# Shaping a minibinder against an IscR family regulator

The surface this binder covers is mostly helical, a patch of leucines and other nonpolar side chains interspersed with aromatic and charged residues. It belongs to a DNA-binding IscR family transcriptional regulator from Demequina lutea.

Target sequence, possibly one domain of the protein: MDALTAPTHRDALRVAALAGDDGVTAGSLSSELKATRAHMLNVLNELETQGFVKGTPAKGRRRPGVGTVYRIQLAKVYAALDELRAWLTGEGEPVSPARETRQTQKGDLS

Starting minibinder, 77 residues: SEEEEIAKMRRYLREVLDEMEELLRRIRSDKVKEILERIKRLKKLVREAGSLKEMAALFIDVTSFFYSIGRFALENS

A model of the two together, with the target as the first chain:
Amino acid sequence: MDALTAPTHRDALRVAALAGDDGVTAGSLSSELKATRAHMLNVLNELETQGFVKGTPAKGRRRPGVGTVYRIQLAKVYAALDELRAWLTGEGEPVSPARETRQTQKGDLS
Amino acid sequence: SEEEEIAKMRRYLREVLDEMEELLRRIRSDKVKEILERIKRLKKLVREAGSLKEMAALFIDVTSFFYSIGRFALENS
């Protein structure tokens, strides 16, 4: 989950979270974060590809000159945090009663 | 409702912060002391947040913090 560790992507997600249902655009992020619109559009595209934001209109229906509004997908943030929590605590193995919860660097039994 | 969603988010964030704090208390290290203080501050912010927007921002802050803990653990393994 490189997006949540990159400072620019984290900052963009935080602004999107504070915007709520109003959402953000590359232009609004450019103003808020003092960055170029092209850079913010790249950040938003990466976040969208990973599922952390959803753009309206959907890919394939976007027109030049019409801004896309991106809204945070908190369900994806929940899932990422939950997976990270399980990884860090070693409690990602729900079904092996004969095994204590132990994880190696190779991960769980999956 | 907005109030129900805030309560669900607060409960979840408190649970994950409590679990991490308990895990880290078992480690006797000066480096962990600073992390535990950060967790205490985050728990206070989670308790005091009063809007969905504040909770969503805290969700991002906690997730980013947990990633930094994971990166620290990998670098010291």

All structures and binding effects here are computed rather than measured. Each round mutates the current lead, the best design so far, beginning with the starting minibinder. Residues belong to the binder unless marked as the target's.

## Round 1: I60→W

Does I60→W improve recognition of the target?

Result: No, predicted recognition worsens. Tryptophan puts a bulky double ring on helix 3. Neither the starting design nor this variant can be placed reliably on the target, so contacts cannot explain the loss.

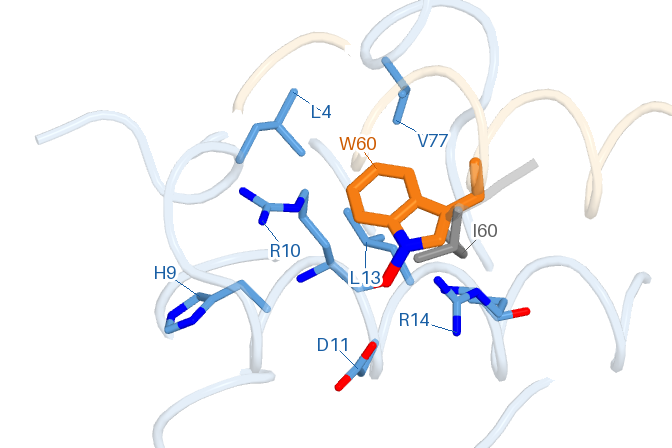
I60→W, with the old side chain in gray, the new one in orange and target residues, including R10, L13 and R14, in blue. The close-ups each come from a single predicted structure, whose polar contacts are dashed; the text follows the consensus of the predictions, so the two can differ.

## Round 2: Y12→H/A57→W

Does the Y12→H/A57→W variant lose or gain affinity relative to the current lead?

Result: It loses predicted affinity. Helix 1 receives a smaller, more polar ring, and helix 3 a much larger side chain. Their effects cannot be separated, and the binding geometry remains uncertain.

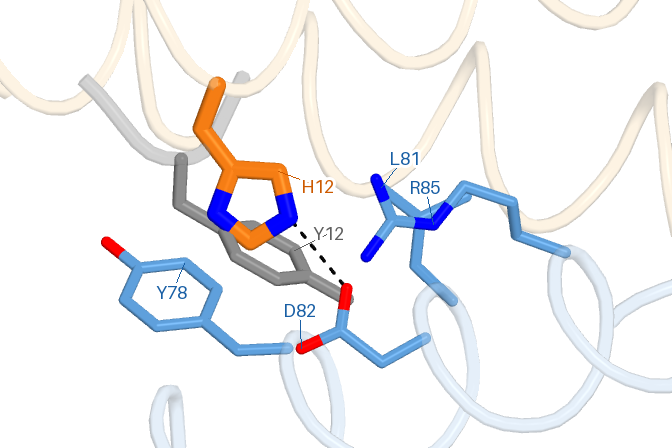
Y12→H with target Y78, L81, D82 and R85.

## Round 3: F59→R

Should we expect F59→R to leave binding intact, or change it?

Result: Expect a change for the worse. A positive charge replaces a nonpolar ring on helix 3. Burying that charge could be costly, though no dependable pose supports this explanation.

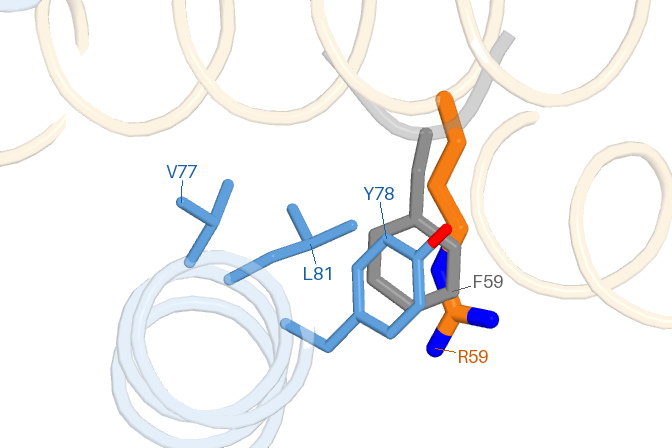
F59→R with target V77, Y78 and L81.

## Round 4: Y12→Q/F66→H

Does Y12→Q/F66→H confer better recognition?

Result: No, modelled recognition declines. Aromatic residues on helices 1 and 3 both become more polar. The complex is still poorly defined, and neither mutation can be blamed alone.

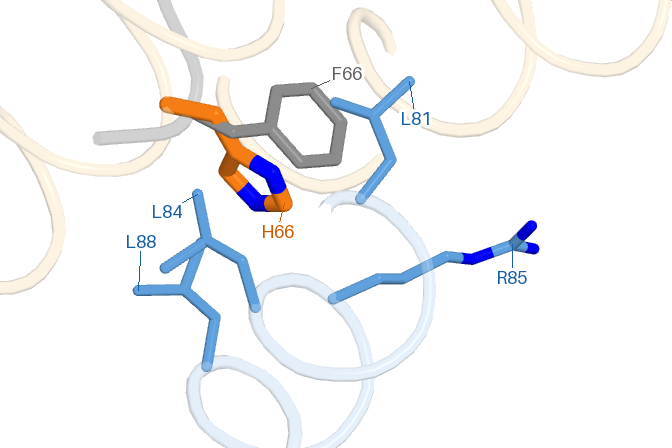
F66→H with target L81, L84, R85 and L88.

## Round 5: I60→M/Y67→I

Is affinity gained or lost with I60→M/Y67→I?

Result: Predicted affinity is lost. On helix 3, flexible methionine replaces a branched side chain, while isoleucine replaces a phenol ring. There are no trustworthy contacts to interpret.

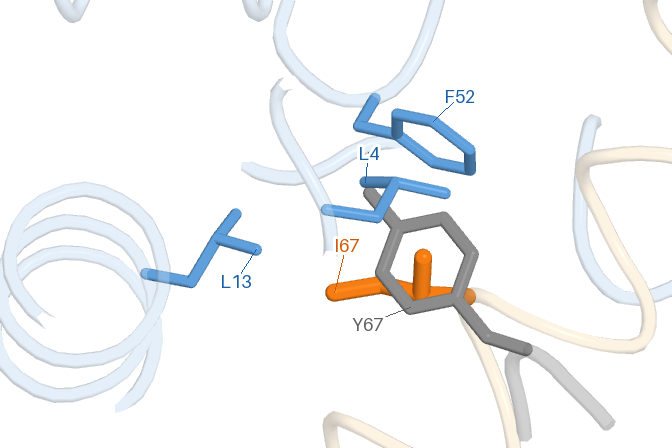
Y67→I with target L4, L13 and F52, the old binder overlaid on the new pose.

## Round 6: Y12→D/S77→D

Should Y12→D/S77→D preserve binding, or alter it?

Result: It alters predicted binding for the worse. Negative charges arrive on helix 1 and at the binder's C-terminus. With the docking unsettled, the cause stays open.

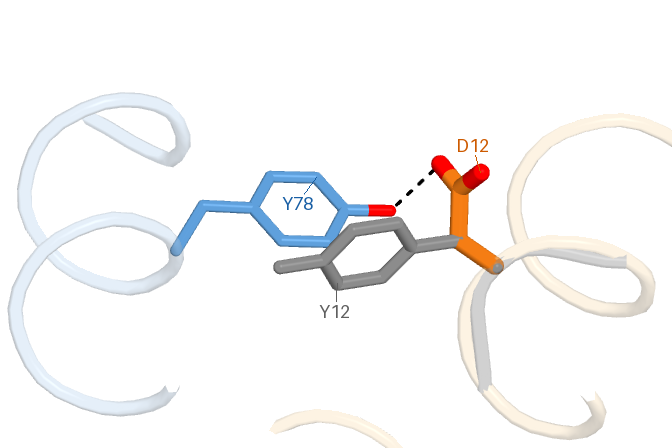
Y12→D with target Y78, the old binder overlaid on the new pose.

## Round 7: L13→F

Does L13→F help the binder recognize its target?

Result: No, computed recognition worsens. This helix 1 residue stays hydrophobic but grows, and neither version docks convincingly enough to show why that hurts. The starting design remains the current lead.

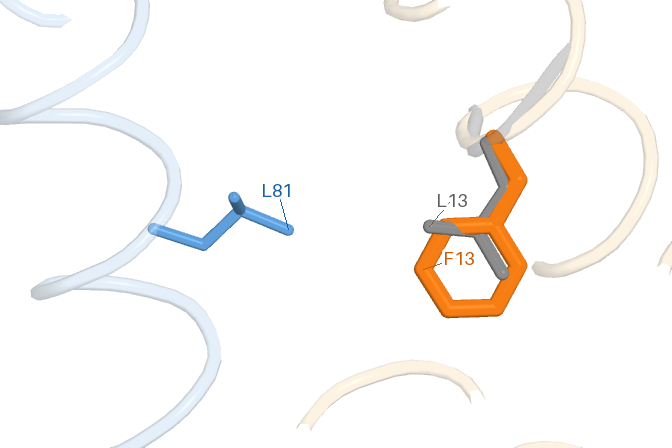
Binder L13→F with target L81, the old binder overlaid on the new pose.

## Round 8: I60→V

Does the I60→V variant lose or gain affinity?

Result: It gains greatly in predicted affinity and becomes the current lead. Where the starting design has no reliable placement, this one settles with V60, on helix 3, against target L13 and R14.

Valine keeps isoleucine's branching with one carbon fewer. A plausible inference is that space beside the target's leucine and the nonpolar stem of its arginine is tight. That fits the setback with tryptophan, and with methionine, although methionine comes with a second mutation.

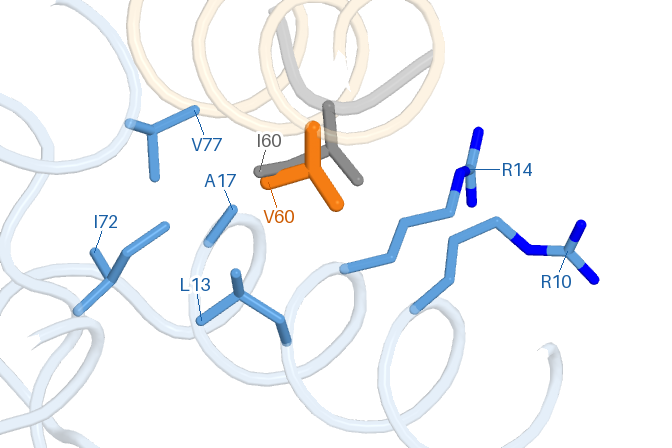
I60→V with target residues including L13, R14 and A17.

## Round 9: S64→W

Should we expect S64→W to leave binding as it is?

Result: No, expect a large change for the worse. On helix 3, S64 hydrogen-bonds to the backbone of target L4 and rests against target R10. Tryptophan touches target L4, T5 and R10 but loses that bond. Elsewhere, F66 meets target L84 while M20 leaves target L88, suggesting that the large ring shifts how the binder sits.

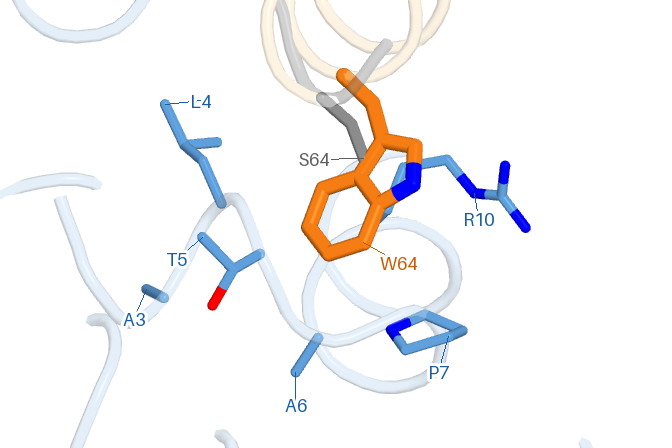
S64→W with target residues including L4, T5 and R10.

## Round 10: I27→Y

Does I27→Y confer improved recognition?

Result: No, predicted recognition worsens sharply. Neither side chain at this loop position keeps in contact with the target. Elsewhere, T63 picks up target V77 and R71 picks up target T5, but these additions do not explain the decline.

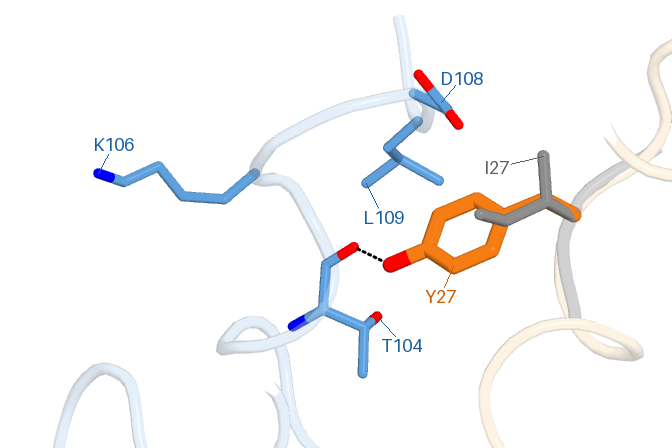
I27→Y with target T104, K106, D108 and L109, the old binder overlaid on the new pose.

## Round 11: F59→L/Y67→V

Does F59→L/Y67→V raise or lower affinity relative to the current lead?

Result: It raises predicted affinity, and both mutations join V60 in the current lead. F59 lies against target L74, Y78 and L81, whereas leucine meets target V77 and Y78. Y67 contacts target D2, L4, T5 and L84, whereas valine only grazes target L4, T5, R10 and L84.

F66 now reaches target L84 and R85, and I69 reaches target L88, although E15 loses its salt bridge to target R85. Trimming two rings may let helix 3 seat better, but neither mutation can take the credit alone.

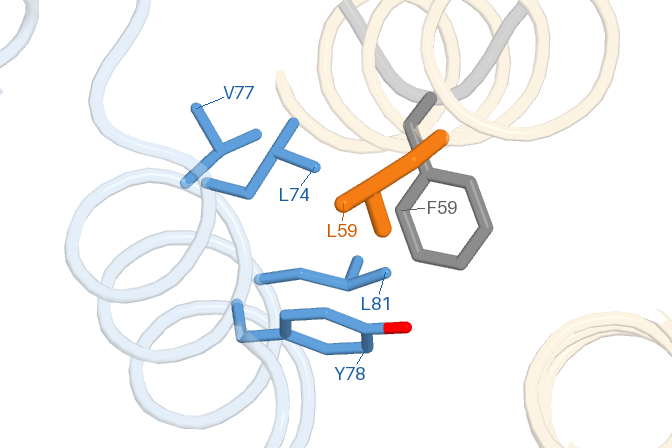
F59→L with target L74, V77, Y78 and L81.

## Round 12: Y12→D

Should Y12→D on its own leave binding intact, or change it?

Result: It changes modelled binding for the worse. From helix 1, Y12 leans on target Y78 and L81 and hydrogen-bonds to target D82. Aspartate touches and hydrogen-bonds to target Y78 only. It probably lacks the reach and nonpolar surface needed here, and its charge may repel target D82.

Other contacts shift too: E15 regains its salt bridge to target R85, but M20, A56 and D61 lose packing against target L88, A17 and R14, respectively.

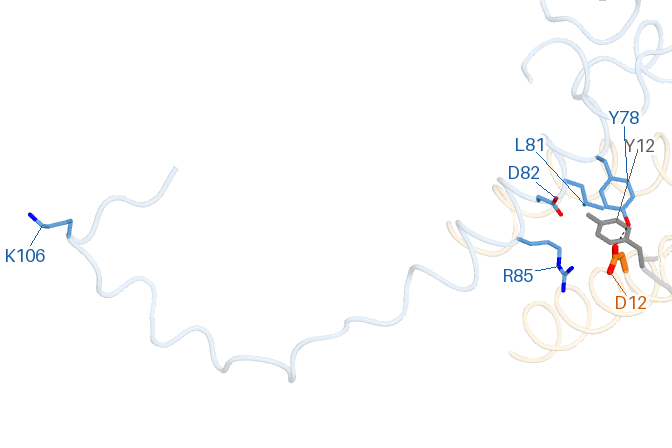
Y12→D with target residues including Y78, L81 and D82.

## Round 13: I27→Y

With L59 and V67 in place, does I27→Y improve recognition?

Result: No, predicted recognition is essentially unaffected, and I27 stays. The loop residue again has no lasting target contact in either form, while M9 gains one with target Y78. The contrast with round 10 suggests that a mutation's cost depends on the surrounding sequence.

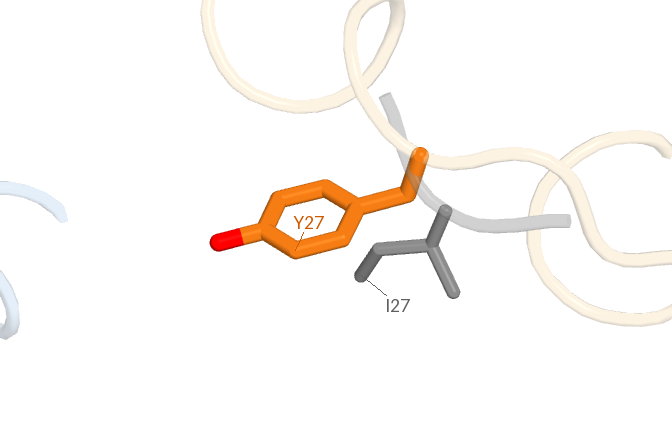
I27→Y, with no target residue near enough to draw.

## Round 14: Y12→G/D61→N

Does the Y12→G/D61→N variant gain or lose affinity?

Result: It loses heavily in predicted affinity, and its placement becomes unreliable. Glycine removes the side chain that engages target Y78, L81 and D82, and may loosen helix 1. On helix 3, asparagine removes the charge behind D61's salt bridge to target R14. Either loss, or both, could be responsible.

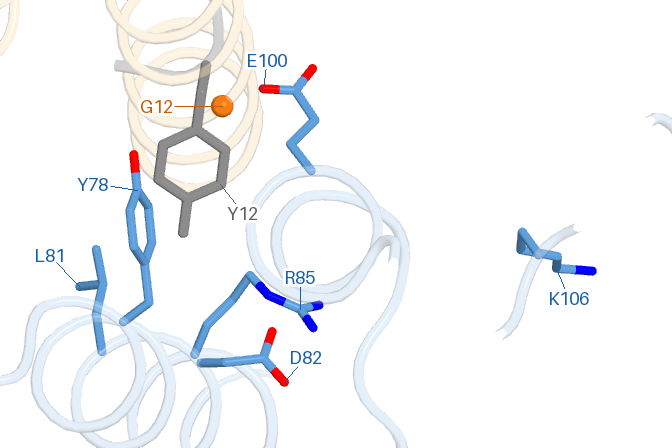
Y12→G with target residues including Y78, L81, D82 and R85.

## Round 15: E34→Q

Should we expect E34→Q to change binding?

Result: No, predicted binding stays about the same, and E34 is retained. The mutation removes a charge on helix 2, where neither residue steadily touches the target. M9 and E19 gain contacts with target Y78 and T89, respectively, and T63 loses target L81, with little net effect.

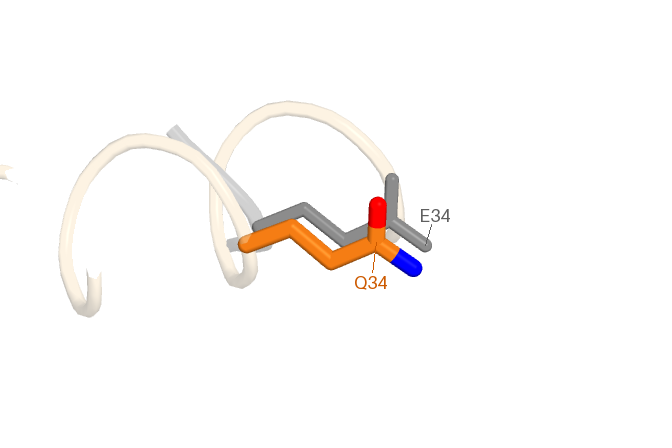
E34→Q, with no target residue close enough to show.

## Round 16: L74→K

Does the binder's L74→K confer improved recognition?

Result: Yes, predicted recognition improves, and this becomes the current lead. Near the end of helix 3, leucine rests against target W87. Lysine keeps that contact and adds a hydrogen bond to the same residue's backbone. The likely advantage is a side chain whose carbon stem can cover the ring while its amine reaches a carbonyl. Meanwhile, V67 settles against target L4 and I69 loses target L88.

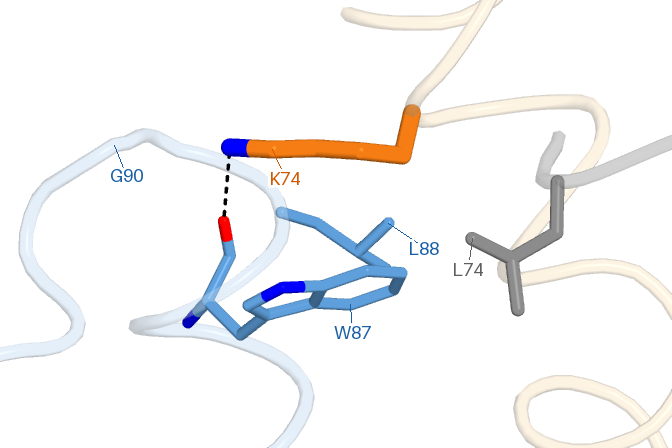
Binder L74→K with target W87, L88 and G90, the old binder overlaid on the new pose.

## The design with F59→L/I60→V/Y67→V/L74→K

The best design overall comes from round 16. It is predicted to bind far better than the start, with a confidently modelled interface.

Final sequence: SEEEEIAKMRRYLREVLDEMEELLRRIRSDKVKEILERIKRLKKLVREAGSLKEMAALLVDVTSFFVSIGRFAKENS

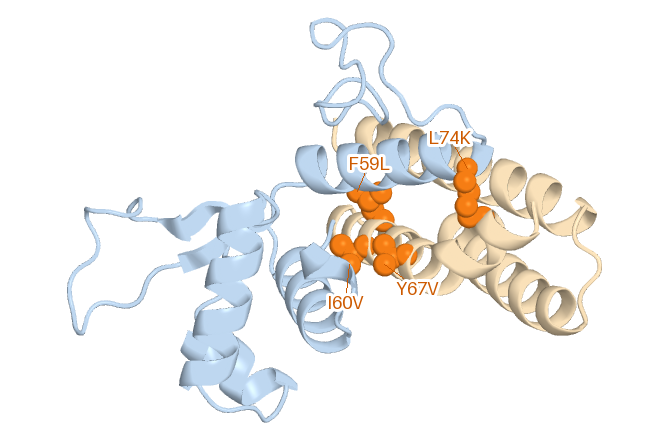
The final complex, with the target in pale blue, the binder in pale orange and side chains that differ from the start as orange spheres.

## What this target wants from a binder

The predictions favor modestly sized nonpolar side chains along helix 3. The clearest case is V60 against target L13 and R14. L59, beside target V77 and Y78, and V67, beside target L4 and T5, are supported as a pair. An aromatic ring remains at F66, covering target L81 and L84.

Around this core, the favored design combines packing with polar bonds: tyrosine at 12 for target Y78, L81 and D82, and lysine at 74 for target W87. The acidic D61 and E19 form salt bridges with target R14 and R85, respectively, though neither is tested alone.

The predictions argue against bulk at positions 60 and 64, arginine at 59, phenylalanine at 13 and small replacements for Y12, of which only aspartate is tested singly. Away from the interface, the mutations tried at 27 and 34 offer no computed benefit.